# Notebook: a nanobody against an HTH deoR-type domain-containing protein

The target is the HTH deoR-type domain-containing protein from Candidatus Paracaedibacter acanthamoebae.

Target sequence: MPSNQIIKNKKAYYQHLAEASQYSLNITNWIIFFCHLILSVQLDTKDLVQFTLKKARFWTQYSDLLSPRQTKVIKRLFEAGKEGFVGGISAKKYMIIADCSKATATRDLALLVELGCLYQLEGGGRNTRYDLAI

Starting nanobody: QVQLVESGGGLVQAGGSLRLSCAASGSISDIYGTGWYRQAPGKQRELVAVITSRGSIDYADSVEGRSTISSDNAKNTVYLQLSSLKPEDTAVYYCNALMEDEYNPYDRIIYWGQGTQVTVSS

Residues are numbered sequentially along each chain. Every structure here is a computed model, and every verdict on binding comes from how a structure prediction model scored the interface, not from a laboratory measurement.

## Trial 1: Arg54Ala

Arg54 sits in the nanobody's second binding loop. In the starting design, its long side chain lay against Glu114, on a helix of the target. The replacement cut that side chain back to a single methyl group.

Arg54Ala likely made the binder, relative to the starting design, a far looser one. The model could not settle on a reliable placement for the mutant, so there were no new contacts to read. The likely reason is that alanine has neither the reach nor the positive charge to partner the acidic Glu114. The starting design stayed the incumbent.

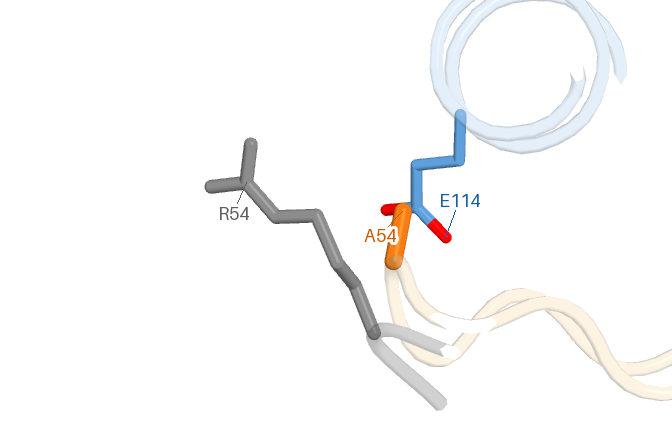
Arg54Ala laid onto the earlier design's pose, with the old side chain in gray, the new one in orange and the target's Glu114 in blue. Only one of the repeated predictions is pictured each time, with dashes for its possible hydrogen bonds; the text goes by what most predictions agree on, which may be fewer bonds.

## Trial 2: Asp58Gly and Leu98Glu

Two replacements were made together. Asp58, in the second loop, formed a salt bridge with the target's Arg69 and a hydrogen bond with its Gln70, though it also lay near the like-charged Asp108. Leu98, in the third loop, nestled against the target's Tyr62, Leu65 and Leu115.

Asp58Gly with Leu98Glu: a far worse binder, by prediction. No dependable interface emerged for the mutant. Glycine has no side chain to replace the lost polar contacts, and glutamate probably brought an unwelcome charge to a largely greasy patch. The pair was tested only together, so the blame cannot be divided. The incumbent was unchanged.

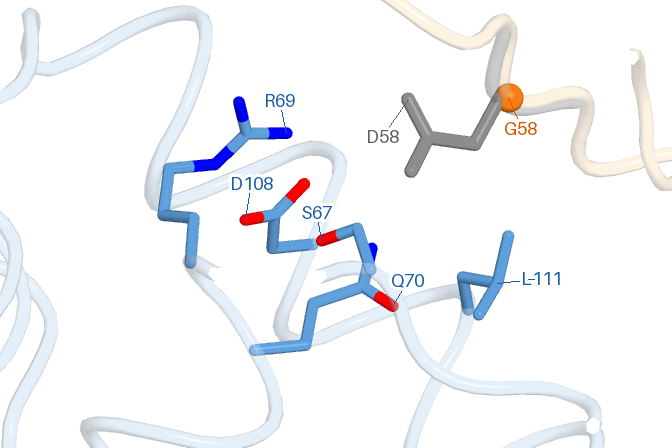
Asp58Gly laid onto the earlier design's pose, with the target's Ser67, Arg69, Gln70, Asp108 and Leu111.

## Trial 3: Tyr32Phe

Tyr32, in the first loop, made only glancing contact with the target's Glu114 and Leu115. The replacement removed its hydroxyl group and kept the aromatic ring.

Once Tyr32Phe was made, the binder was predicted to grip the target far more loosely than the incumbent did. The mutant's placement was too uncertain to interpret. So light a contact does not explain so large a predicted loss, and the cause stayed open. The starting design was kept.

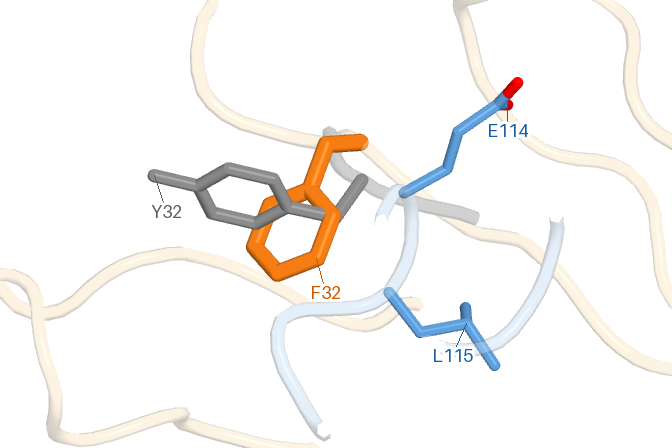
Tyr32Phe, with the target's Glu114 and Leu115.

## Trial 4: Tyr32Leu

The same position was changed again, starting from the same tyrosine and its slight contact with Glu114 and Leu115. This time the aromatic ring gave way to a smaller, branched aliphatic side chain.

What Tyr32Leu did, basically, was boost predicted binding. Leu32 brushed the same two target residues as lightly as the tyrosine had, so the listed contacts do not account for the gain. One inference that fits both replacements tried here is that a compact aliphatic group suits this spot better than a flat ring. Leu32 was carried forward, and this mutant became the incumbent.

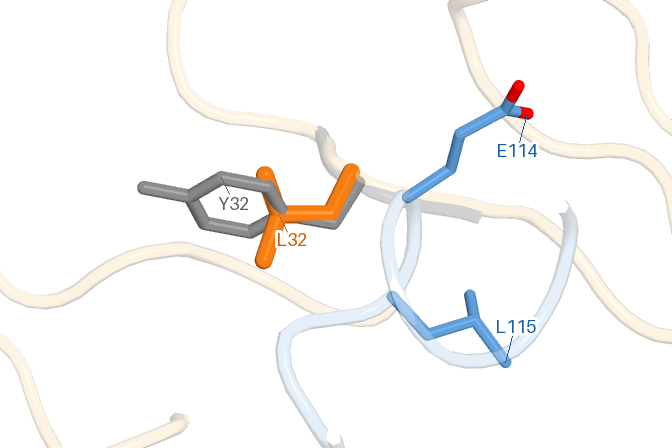
Tyr32Leu, with the target's Glu114 and Leu115.

## Trial 5: Ile28Val, Ile57Ala and Asp107Leu

Three replacements were made at once. Ile28, in the first loop, had no lasting contact with the target. Ile57, in the second, only grazed the target's Leu111. Asp107, in the third, formed a salt bridge with the target's Arg57.

With all three engineered in, the target was predicted to find the binder a tighter partner. Val28 still made no lasting contact, and Ala57 still grazed Leu111. Leu107 gave up the salt bridge but rested against Arg57, probably using the carbon-rich part of that long side chain. These contacts do not clearly explain the improvement, and no single replacement can claim it. All three were carried forward in the new incumbent.

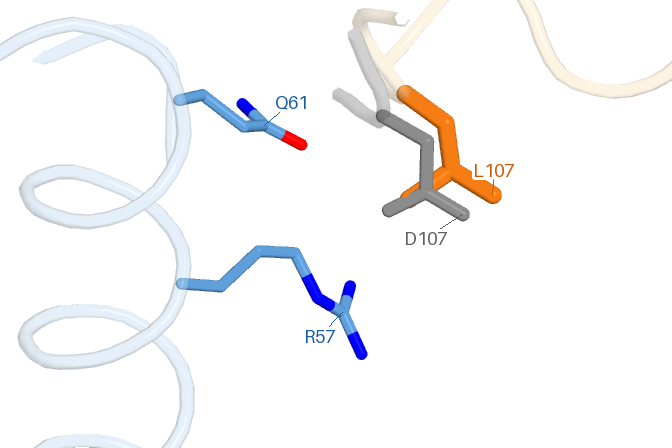
Asp107Leu, with the target's Arg57 and Gln61.

## Trial 6: Arg108Val

Arg108, in the third loop, was busy. Its backbone hydrogen-bonded to the target's Gln61, while its side chain lay against Gln61 and Tyr62 and hydrogen-bonded to Tyr62 and to the backbone of Leu115. The replacement was a short, uncharged side chain.

Arg108Val likely made the binder, relative to the incumbent, a far looser one. The model gave no trustworthy arrangement for the mutant. Valine's side chain cannot form hydrogen bonds, which is probably why it was a poor substitute here. The incumbent held.

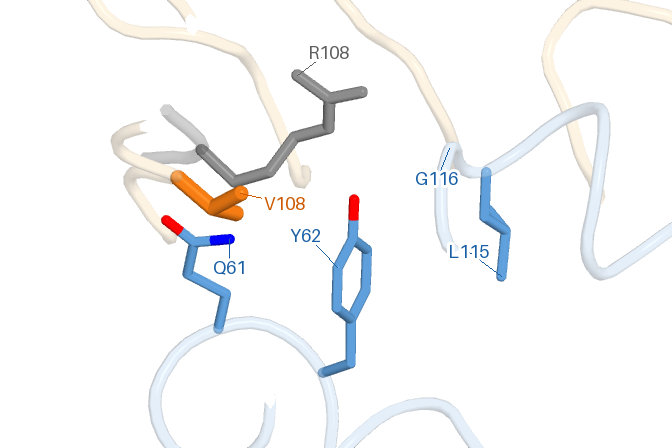
Arg108Val laid onto the earlier design's pose, with the target's Gln61, Tyr62, Leu115 and Gly116.

## Trial 7: Asp58Trp and Ile110Met

Asp58 still had its salt bridge with the target's Arg69, its hydrogen bond with Gln70 and its uneasy closeness to Asp108. Ile110, in the third loop, lightly touched the target's Gln61 and Leu65. Both were replaced together.

Asp58Trp with Ile110Met: a better binder, by prediction. Trp58 settled against the target's Ser67, and Met110 against Asp64 and Leu65. Elsewhere in the binder, Val50 now met Leu65, Trp112 met Asp64, and Asn96 hydrogen-bonded to the backbone of Asp64. In exchange, Leu98 lost Leu115, Leu107 lost Arg57, and Arg108 lost its bond to the backbone of Leu115. The likely reason is that the broad tryptophan and flexible methionine offered more surface for packing, though their shares cannot be separated. Both were carried forward in the new incumbent.

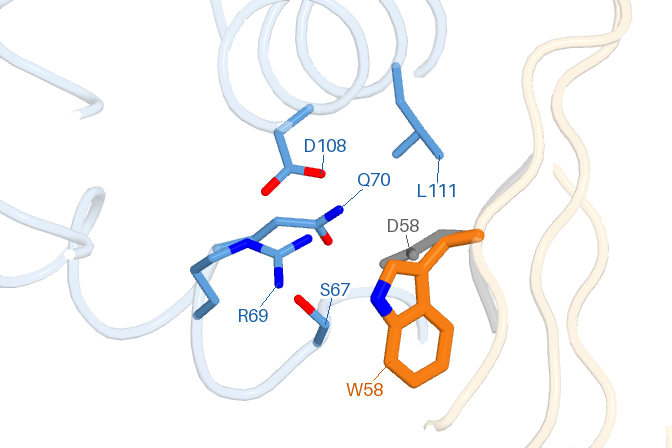
Asp58Trp, with the target's Ser67, Arg69, Gln70, Asp108 and Leu111.

## Trial 8: Arg54Ile

Arg54 still lay along the target's Glu114. Unlike alanine, isoleucine keeps some bulk at this position, but it carries no charge.

Once Arg54Ile was made, the binder was predicted to grip the target far more loosely than the incumbent did. Again the modelled interface was too unsure to yield contacts. Bulk alone evidently did not suffice in the model, which suggests that the positive charge beside Glu114 matters. The incumbent stayed.

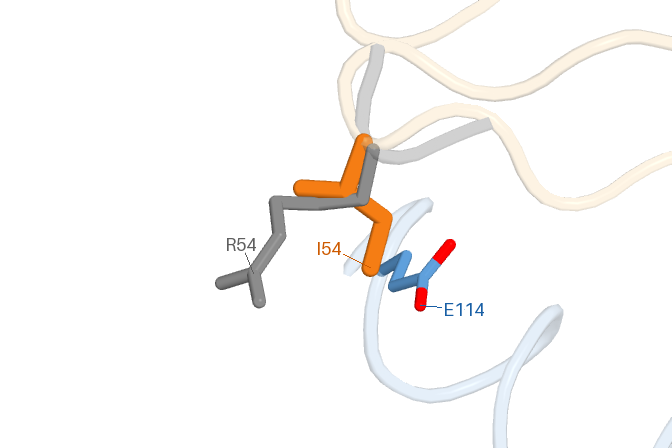
Arg54Ile laid onto the earlier design's pose, with the target's Glu114.

## Trial 9: Leu32Tyr

This replacement put back the tyrosine of the starting design. Leu32 had been touching the target's Glu114 and Leu115 only lightly.

What Leu32Tyr did, basically, was reduce predicted binding, and by a wide margin. The binder shifted on the target, and Tyr32 was left without any lasting contact. The larger aromatic ring probably fits this spot less well than leucine, in keeping with the earlier mutants here. Leu32 was retained.

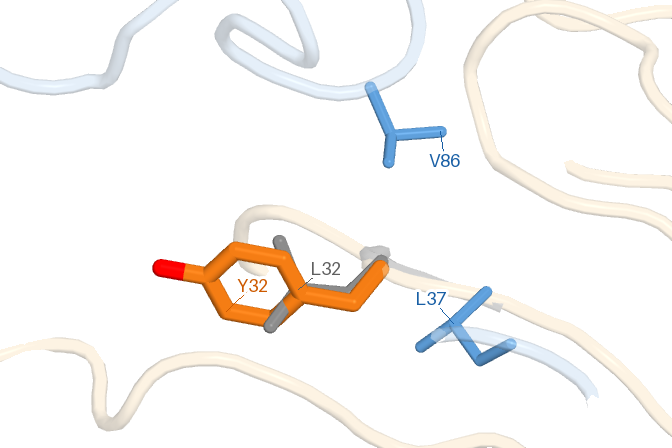
Leu32Tyr, with the old binder laid onto the new pose and the target's Leu37 and Val86.

## Trial 10: Thr34Val, Thr52Ile and Ala57Arg

Thr34, in the first loop, skimmed the target's Leu65. Thr52, in the second, lay against Leu111, Glu114 and Leu115 and hydrogen-bonded to Glu114. Ala57, close by, just reached Leu111. All three were replaced.

With these changes engineered in, the target was predicted to find the binder a far looser partner. No firm placement came out of the model. Isoleucine cannot keep the hydrogen bond that Thr52 made to Glu114, a likely part of the loss, but the bulky, charged Arg57 or the change at position 34 may have contributed. None was kept.

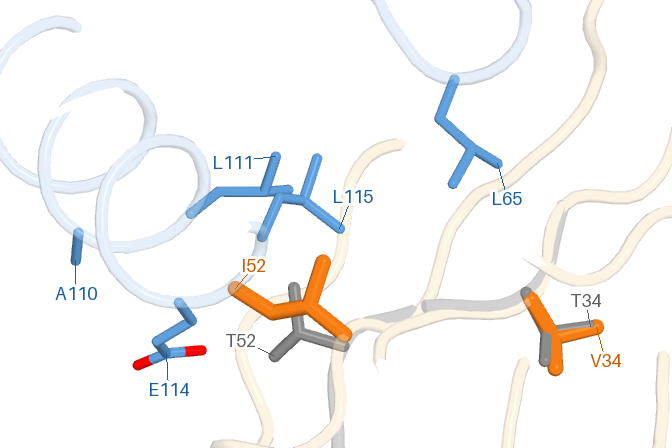
Thr52Ile and Thr34Val laid onto the earlier design's pose, with the target's Leu65, Ala110, Leu111, Glu114 and Leu115.

## Trial 11: Ala57Pro

Ala57 was changed on its own, from its faint contact with the target's Leu111 to a rigid proline.

Ala57Pro likely made the binder, relative to the incumbent, a far looser one. The mutant's interface could not be modelled reliably. With so little contact at stake, the side chain itself seems an unlikely cause; proline's restriction of the backbone may have disturbed the loop. Ala57 stayed.

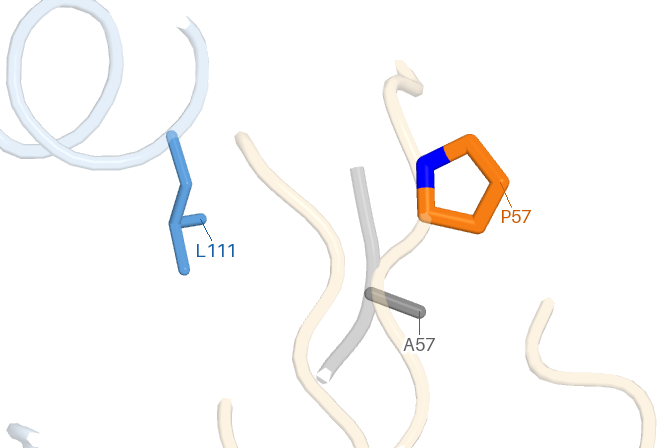
Ala57Pro, with the target's Leu111.

## Trial 12: Gly33Trp and Ser56Thr

Gly33, in the first loop, lightly met the target's Leu65 and Leu115. Ser56, in the second, sat against Leu111 and hydrogen-bonded to Glu114. The pair of replacements added a very large side chain at one position and a single methyl group at the other.

Gly33Trp with Ser56Thr: a worse binder, by prediction. Trp33 gained broad contact with the target's Tyr62, Leu65 and Leu115, while Thr56 kept the bond to Glu114 but lost Leu111. The whole binder shifted: Leu47 and Trp58 now met Leu65, Trp58 left Ser67, Thr52 lost Leu111, and Tyr37 exchanged its bond to the backbone of Asp64 for one to that residue's side chain. Tryptophan's size probably forced the shift, and the added contacts did not make up for it. The incumbent was kept.

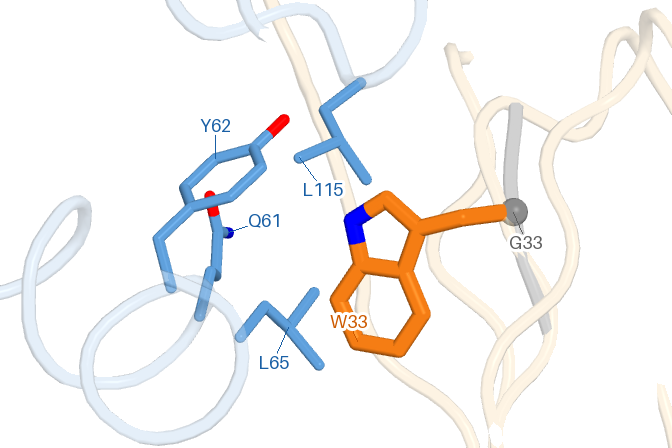
Gly33Trp, with the old binder laid onto the new pose and the target's Gln61, Tyr62, Leu65 and Leu115.

## Trial 13: Gly33Thr and Leu98Tyr

Gly33 still lightly met the target's Leu65 and Leu115, and Leu98 lay against Tyr62 and Leu65. Both received larger side chains.

Once both replacements were made, the binder was predicted to grip the target far more loosely than the incumbent did. The model offered no settled interface. Extra bulk in a close-fitting region is a plausible cause, but the test cannot say at which position. Neither replacement was kept.

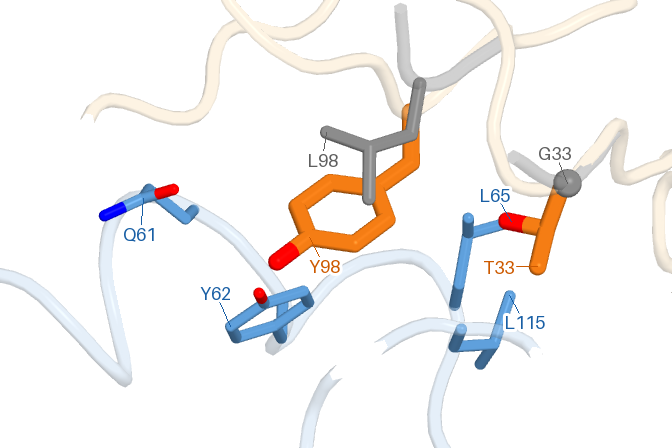
Leu98Tyr and Gly33Thr laid onto the earlier design's pose, with the target's Gln61, Tyr62, Leu65 and Leu115.

## Trial 14: Arg54Gly

Arg54, still alongside the target's Glu114, was reduced to glycine, which has no side chain at all.

What Arg54Gly did, basically, was cut predicted binding sharply. No clear placement was found. As with alanine and isoleucine, the positive charge next to Glu114 was gone, the likeliest common cause. Arg54 stayed.

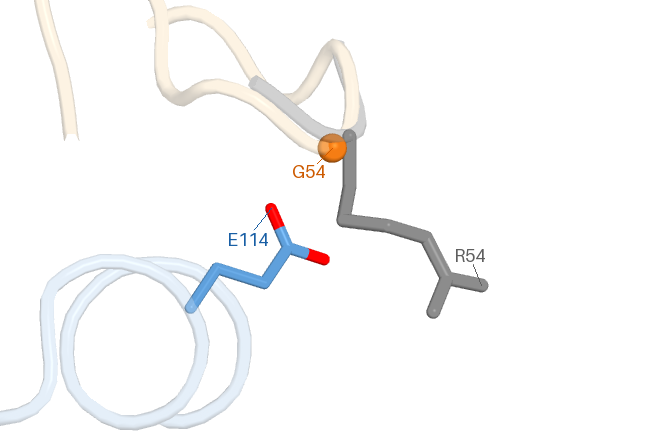
Arg54Gly laid onto the earlier design's pose, with the target's Glu114.

## Trial 15: Gly33Pro and Arg108Lys

Gly33 had its usual slight contact with the target's Leu65 and Leu115. Arg108 lay against Gln61 and hydrogen-bonded to Tyr62. One replacement brought in a rigid proline, and the other kept the positive charge but changed the group that carries it.

With both engineered in, the target was predicted to find the binder a far looser partner. The mutant's contacts could not be resolved. Proline may have strained the first loop, or lysine may have failed to reproduce arginine's contacts; the paired test leaves both possible. The incumbent remained.

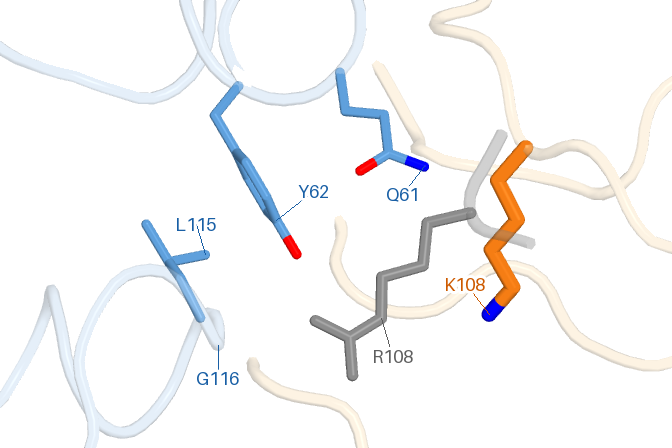
Arg108Lys, with the target's Gln61, Tyr62, Leu115 and Gly116.

## Trial 16: Asn96Asp and Leu98Ile

Asn96, in the third loop, hydrogen-bonded through its side chain to the backbone of the target's Asp64. Leu98 rested against Tyr62 and Leu65. The replacements were close relatives in size, but the first introduced a negative charge.

Asn96Asp with Leu98Ile likely made the binder, relative to the incumbent, a far looser one. The model again reached no reliable interface. A new negative charge near the target's Asp64 was probably unfavorable, though the altered shape at position 98 may also have counted. Neither was carried forward.

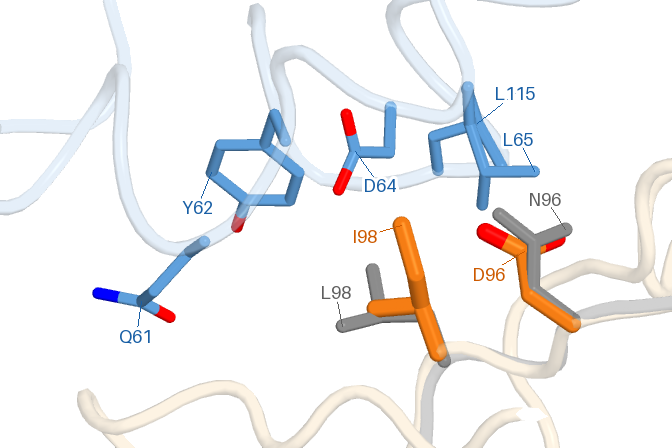
Leu98Ile and Asn96Asp laid onto the earlier design's pose, with the target's Gln61, Tyr62, Asp64, Leu65 and Leu115.

## The best design overall

The best design was the mutant from Trial 7, which carries Ile28Val, Tyr32Leu, Ile57Ala, Asp58Trp, Asp107Leu and Ile110Met. It was predicted to bind far better than the starting nanobody, with a confidently modelled interface.

Final design: QVQLVESGGGLVQAGGSLRLSCAASGSVSDILGTGWYRQAPGKQRELVAVITSRGSAWYADSVEGRSTISSDNAKNTVYLQLSSLKPEDTAVYYCNALMEDEYNPYLRIMYWGQGTQVTVSS

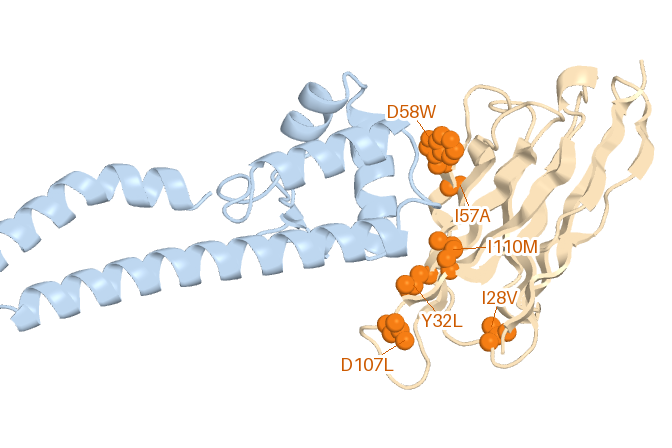
The whole final complex, with the target in pale blue, the binder in pale orange and the side chains that differ from the start shown as orange spheres.

## What this target wants from a binder

The predictions favor a positive charge facing the target's Glu114. Arg54 filled that role, and alanine, isoleucine and glycine each failed there when tested alone. Thr52 and Ser56 also hydrogen-bonded to Glu114, so small hydroxyl side chains look sensible at both positions, though their replacements were tested only in combinations.

Around the target's Tyr62 and Leu65, the predictions favor a snug apolar side chain. Leu98 served there, while glutamate, tyrosine and isoleucine all appeared in losing pairs, so the case for leucine is suggestive rather than proven. Met110 added contact with Leu65, and Trp58 covered Ser67; they arrived together and share the credit.

Arg108 is best left as arginine, given its contacts with Gln61 and Tyr62. Valine alone was much worse, and lysine failed alongside another change. At Asp64, Tyr37 and Asn96 hydrogen-bonded to the backbone and Trp112 lay close by; a neutral, polar side chain at position 96 looks safer than an acidic one.

Light contact did not mean freedom to vary. Position 32 favored leucine over tyrosine or phenylalanine, and position 57 accepted alanine but not proline. Position 33 is probably best left as glycine, since tryptophan, threonine and proline all came in losing pairs. The predictions therefore advise against removing the charge at position 54, crowding the first loop or stiffening the second with proline.